Editing a minibinder against a dienelactone hydrolase family protein

The binder covered a stretch of largely nonpolar beta strand on its target, a dienelactone hydrolase family protein from Gammaproteobacteria, along with the loops and helices around it. All structures and outcomes described here were predicted by a model, and none was measured in an experiment.

Target sequence: LKAVVTFHANLTPKAPAQEGQVQAEILVLHGELDSMVTLDDVASFREEMQAAKVKHEVTVFENAKHGFSNLLADERAKANGVDLGYNPEAEQKGLAAMYDLLDRRLA

Starting binder, 87 residues: SIIMIIIKAVEKQKSPNTSPDEKKSRYENKKDDIIKDVLELDDNIELTLEVLKLEEGHPVLDFEIEEYDKDKSPYIPIRFSRIFVAV

Folding the sequences together gives this model.
Amino acid sequence: LKAVVTFHANLTPKAPAQEGQVQAEILVLHGELDSMVTLDDVASFREEMQAAKVKHEVTVFENAKHGFSNLLADERAKANGVDLGYNPEAEQKGLAAMYDLLDRRLA
Amino acid sequence: SIIMIIIKAVEKQKSPNTSPDEKKSRYENKKDDIIKDVLELDDNIELTLEVLKLEEGHPVLDFEIEEYDKDKSPYIPIRFSRIFVAV
């Protein structure tokens, strides 16, 4: 695999990645205010990737919540009482970062 | 993590030395197998998979994932993820 790009994804391992298992470059697009995937979870993910020697980057968007790339986030937050929020600026920046990575890895 | 589960499921279907068009067709034919493998390892989610063709014709797998907390509310998703895999 060439690349993996994640938007507000669960980062908690069931079993940690091992050296040699992942050849893809991983880009994690994360919201600063995400209460469901925390900055401590991000820190643990960085440690796992470093220990497994996986090429990775985590981008943290200021003021973005969980679900920041999902147009329905605000509606679902109100309907279901879940701490979600759409953030079009973070979505745009995240998509730009994704396409930059894909252009580099798929060229 | 869900990332590792997805990587494992996609790697199982990889075929070396194939053109972008052959890769796209292969992954489209294997979507249900990939979905099945992910759901066997994580039964608290629903997911959809689309095979996209981006620049230079290389396929990209687009996963939309809804996660549930079955103990609290088995019918209302609590987390949403989108994961792209360039093959």

The binder's third strand paired with the target through backbone hydrogen bonds from Arg82, Phe84 and Ala86, while its first helix lay against target residues including Leu1, Val4 and Val22. Each variant was built on the best design so far, called the template, and compared with it.

1. E66W, in the binder's second strand, left computed binding about the same. Glu66 had formed a salt bridge with target Arg76, and tryptophan rested against that arginine instead. Aromatic rings can interact well with arginine, so one favorable contact may have replaced another. The edit was not kept.

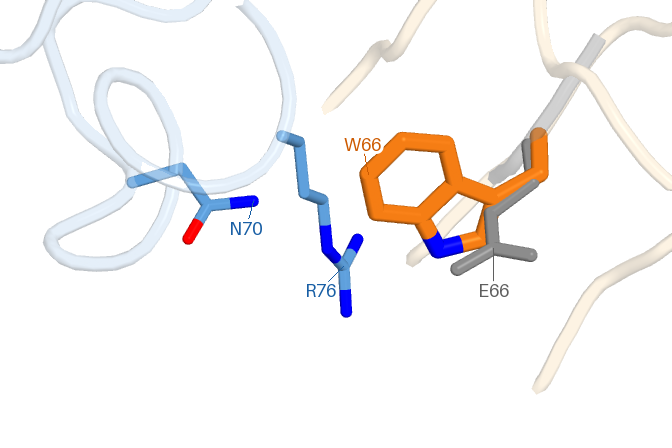
E66W beside target Asn70 and Arg76, with the old side chain in gray, the new one in orange and target residues in blue. Each close-up shows one of several predicted models, with close polar atoms joined by dashes; the text counts only contacts that most of the models share.

2. F84Y, in the third strand, was predicted to be tolerated, without a gain. Like phenylalanine, tyrosine paired through its backbone with target Val5 and lay against target Phe7 and Met98. The added hydroxyl found no evident partner, and the template kept Phe84.

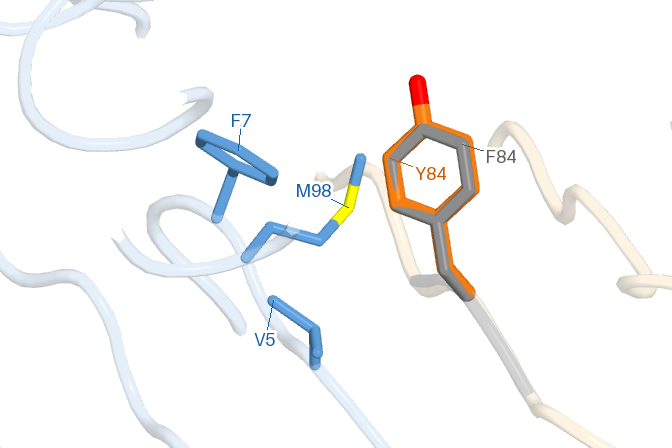
F84Y with target Val5, Phe7 and Met98.

3. L41E, E56Q and I83F together sent computed binding sharply down. In the template, the backbone of second-helix Leu41 bonded to target Lys14, loop residue Glu56 had no stable contact, and third-strand Ile83 sat against target Thr6 and Ala9. The discarded variant could not be placed reliably, so its contacts offered no explanation. A ring may have been too bulky at position 83, but that edit was not tested alone.

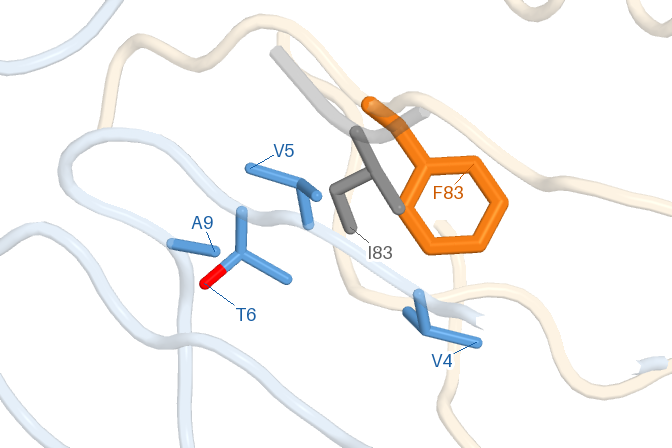
I83F with target Val4, Val5, Thr6 and Ala9.

4. L41W, R79L and I83S were predicted to impair binding severely and were dropped. Third-strand Arg79 had touched target Met36 and His66, but the variant's position on the target was too uncertain for a comparison. Serine would offer target Thr6 and Ala9 less nonpolar surface than isoleucine did. However, this variant and the previous one both altered binder positions 41 and 83, so neither site could take the blame alone.

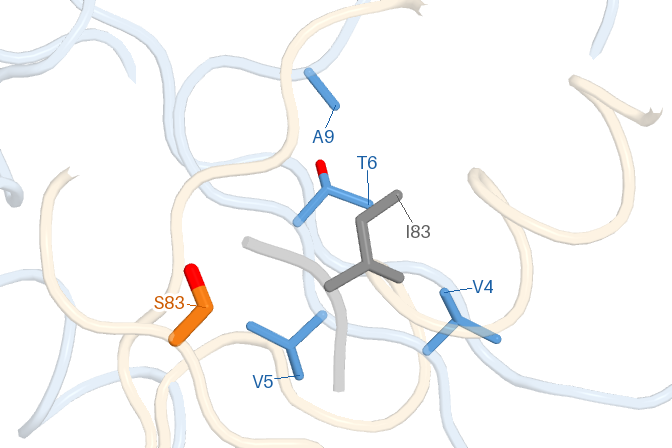
I83S with target Val4, Val5, Thr6 and Ala9, the variant superimposed on the template's pose.

5. L54Y, in the first strand, was predicted to improve binding. Leucine had only grazed Tyr99 and Leu102 on a target helix. Tyrosine settled against both and against target Leu106, and formed hydrogen bonds with target Asp103 and the Tyr99 backbone. Binder His58 also gained a bond to the backbone of target Leu106. The longer, polar-tipped side chain apparently suited this partly nonpolar, partly polar surface. The variant became the template.

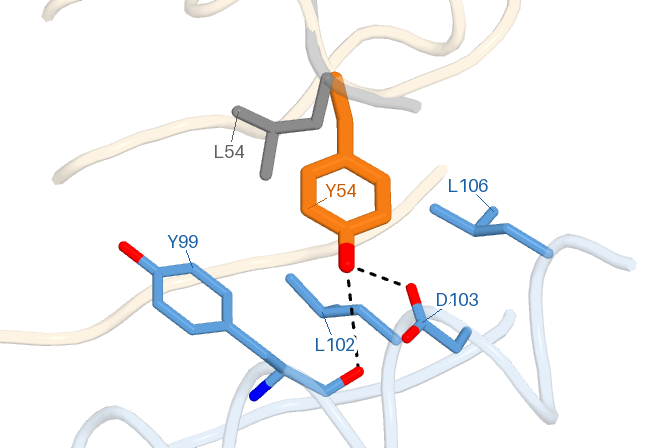
L54Y with target Tyr99, Leu102, Asp103 and Leu106.

6. With V85W, in the third strand, computed binding fell steeply. Tryptophan still touched target Leu1 and Val4, as valine had. Elsewhere, binder Ile2 and Ile7 lost contact with target Asn10 and Val4 respectively, and binder Ser81 lost its hydrogen bond to the backbone of target His8. The large ring probably disturbed the seating of the first helix. Val85 stayed.

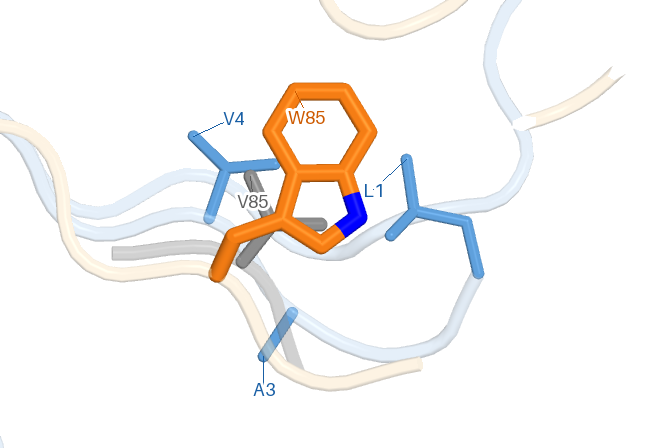
V85W with target Leu1, Ala3 and Val4.

7. E55K, in the first strand, made no appreciable difference to computed binding. Glutamate had been close to the similarly charged target Asp103, whereas lysine formed a salt bridge with it. The contacts did not explain the lack of gain, although water often screens such surface charges. The edit was not adopted here.

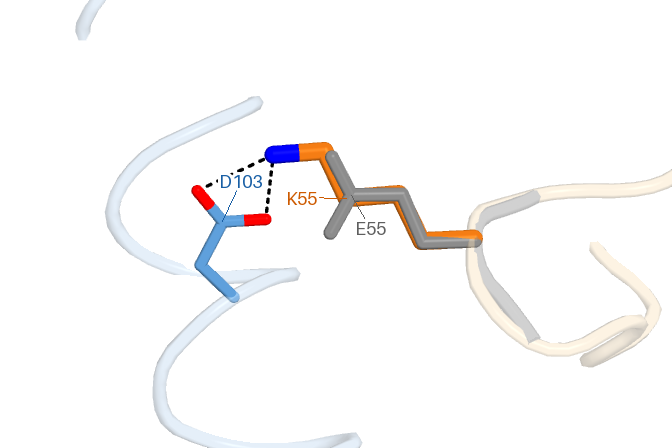
E55K with target Asp103.

8. I3V, M4L and R79T were predicted to be tolerated as a group. In the first helix, Val3 kept target Thr6 but lost Phe45, and Leu4 kept target Ala17 but lost Val22. Binder Thr79 still met target His66 but no longer Met36, while the hydrogen bond from binder Ser81 moved from the backbone of target His8 to that of Asn10. The lost contacts seemed dispensable in this combination, and the template was unchanged.

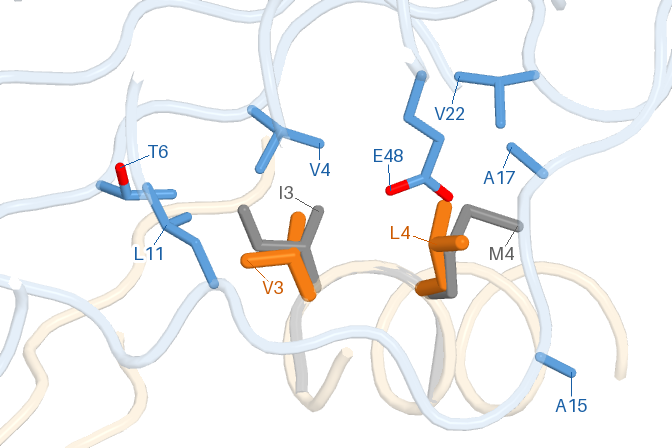
M4L and I3V amid target Val4, Thr6, Leu11, Ala17 and Val22.

9. R82Q, F84I and A86S, all in the third strand, were predicted to be damaging. Backbone pairing survived, and Gln82 touched target Phe7, but Ile84 lost its contact with that ring. Ser86 exchanged packing against target Ala3 for a hydrogen bond to its backbone. Binder Tyr54, His58 and Ser81 also lost their bonds to the target backbone. Strand pairing alone apparently could not preserve the fit, though no single edit was shown to be responsible. None was kept.

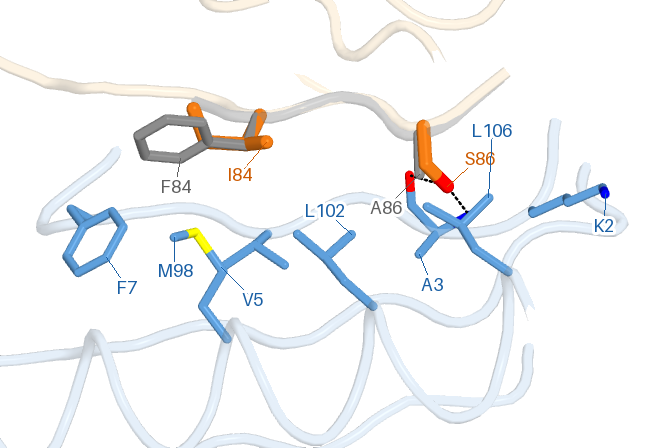
A86S and F84I with target Ala3, Val5, Phe7, Met98 and Leu106.

10. M4L alone left computed binding essentially level. Leucine again touched target Ala17 without reaching Val22, and binder Ile2 lost contact with target Asn10. Methionine's extra reach seemed to matter little along this target loop, but with no gain the template retained it.

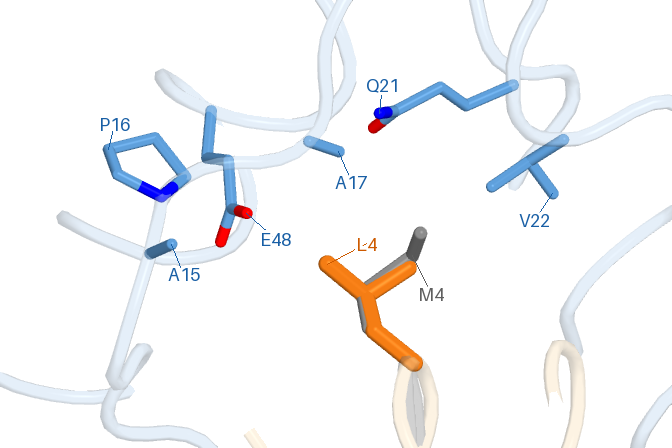
M4L with target Ala15, Pro16, Ala17, Gln21 and Val22.

11. H58N, in the second strand, brought computed binding down. Histidine had leaned on target Leu106 and bonded to its backbone, while the smaller asparagine merely brushed target Lys2. Binder Tyr54 also lost its packing against target Tyr99 and Leu102 and its bond to the Tyr99 backbone, although binder Leu52 now reached Tyr99. This suggested that His58 helped hold Tyr54 against the target helix. The histidine was retained.

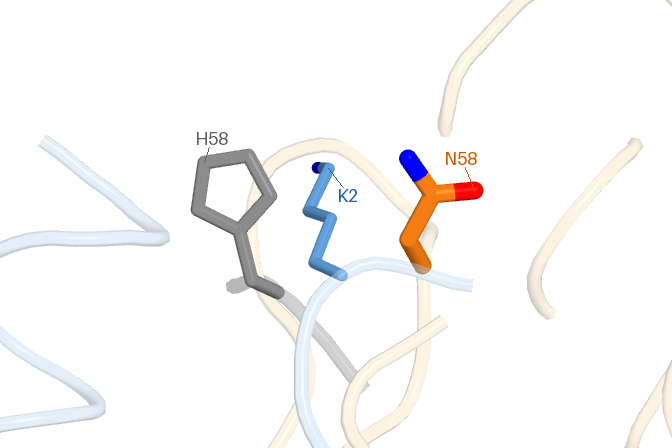
H58N with target Lys2, the old binder superimposed on the new pose.

12. E40K, F80I and R82N were predicted to be neutral overall. Second-helix position 40 had no stable target contact with either charge. In the third strand, Ile80 kept the backbone bonds to target His8 and His66 and the contact with Asn70, giving up target Arg76 and Leu84 for Gly67. Asn82 still paired with target Phe7, though binder Ser81 lost its bond to target His8. The preserved backbone bonds may have accounted for the tolerance. The template stood.

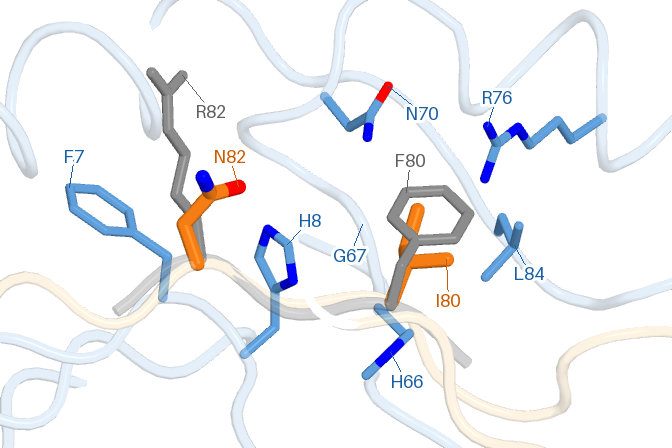
F80I and R82N with target Phe7, His8, His66, Gly67, Asn70 and Arg76.

13. R82N by itself produced no clear change in computed binding and was not carried forward. The backbone bond to target Phe7 persisted, and binder Ser81 again lost its bond to target His8. Position 82 appeared to contribute mainly through its backbone, which either residue could supply.

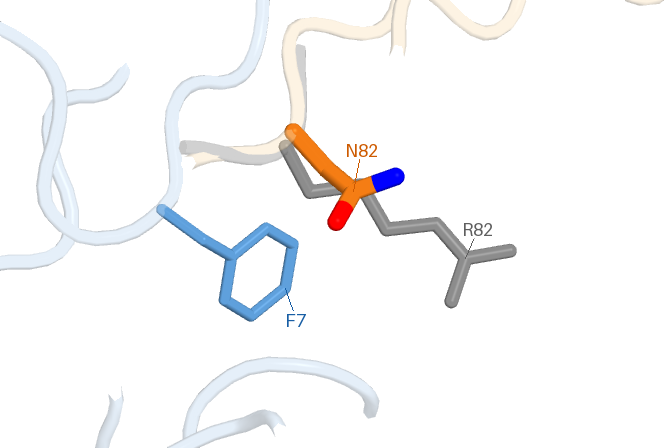
R82N with target Phe7.

14. V60Q, E67A and F84W were predicted to be highly damaging. In the template's second strand, Val60 lightly touched target Leu102 and Leu106, and Glu67 formed a hydrogen bond with target Asn10. The variant had no dependable placement and was set aside. A polar group near the leucines, a missing hydrogen bond, or an oversized ring against target Phe7 and Met98 were all possible causes that could not be separated.

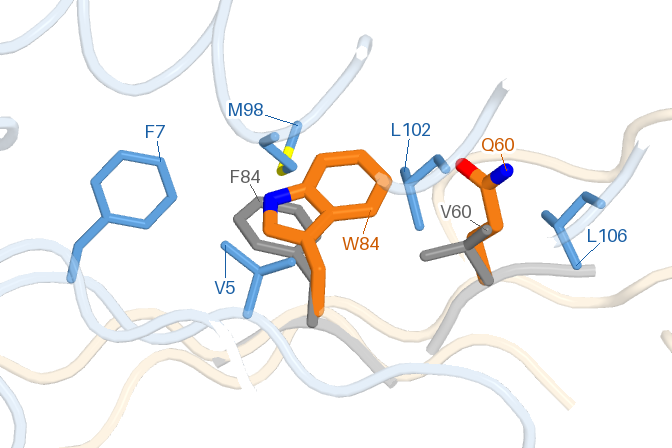
F84W and V60Q with target Val5, Phe7, Met98, Leu102 and Leu106.

15. With I2F, F80L and S81A, computed binding held roughly steady. First-helix Phe2 kept the contact with target Asn10, and Leu80 kept its backbone bonds but lost target Arg76. Ala81 still touched target Ala9 but lacked the hydroxyl that had bonded to target His8. Binder Ser1 gained contacts with target Phe45 and Glu48, and binder Ile3 with target Ile26, perhaps offsetting small losses. The template remained the same.

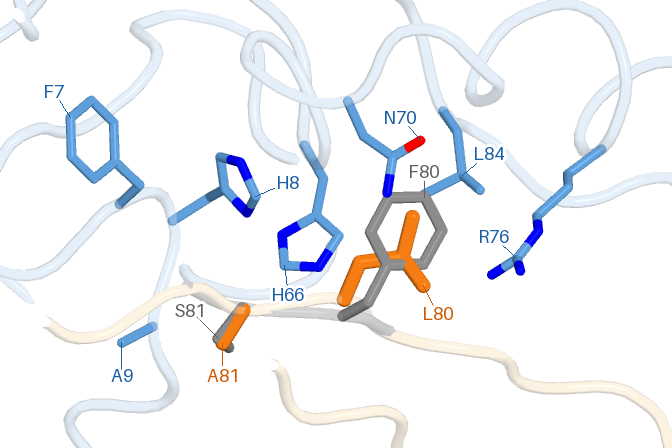
F80L and S81A with target His8, Ala9, His66, Asn70, Arg76 and Leu84.

16. E55K, S73N and F80E were together predicted to be advantageous. Lys55 replaced a like-charge pairing with a salt bridge to target Asp103, while loop position 73 had no stable contact before or after. Glu80 kept the backbone bonds and lost phenylalanine's contact with target Leu84, but it touched target Gly67, formed a hydrogen bond with Asn70 and made a salt bridge with Arg76. Since E55K alone had been neutral, Glu80 was a plausible contributor, although it was never isolated and the edits may have acted jointly. All three entered the template.

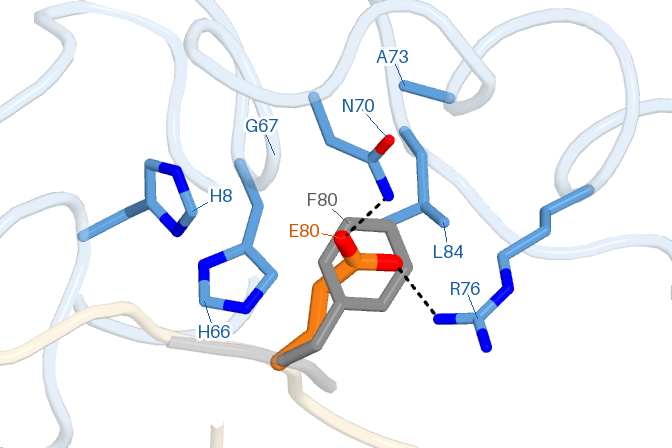
F80E with target His8, His66, Gly67, Asn70, Arg76 and Leu84.

The best design overall was variant 16, which carried L54Y, E55K, S73N and F80E. It was predicted to bind better than the starting design, and its interface was modelled with confidence.

Final sequence: SIIMIIIKAVEKQKSPNTSPDEKKSRYENKKDDIIKDVLELDDNIELTLEVLKYKEGHPVLDFEIEEYDKDKNPYIPIRESRIFVAV

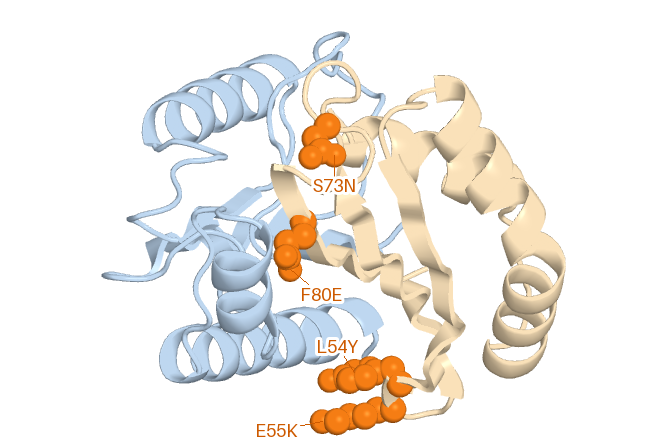
The final complex, with the target in pale blue, the binder in pale orange and side chains that differ from the start as orange spheres.

The predictions favored a binder whose third strand paired with the target backbone through positions 82, 84 and 86 and carried well-fitting side chains: isoleucine at 83, phenylalanine or tyrosine at 84, valine at 85 and alanine at 86. The clearest gain came from tyrosine at binder position 54, which offered the target helix both a ring and hydrogen bonds, apparently supported by His58. Complementary charges were favored in combination, with binder Glu80 facing target Arg76 and binder Lys55 facing target Asp103. Binder positions 2, 3, 4, 66, 81 and 82 accepted other side chains with little predicted effect.

The predictions argued against tryptophan at binder position 85 and asparagine at 58. They also advised caution with phenylalanine or serine at 83 and with isoleucine or tryptophan at 84, although those were tested only alongside other edits.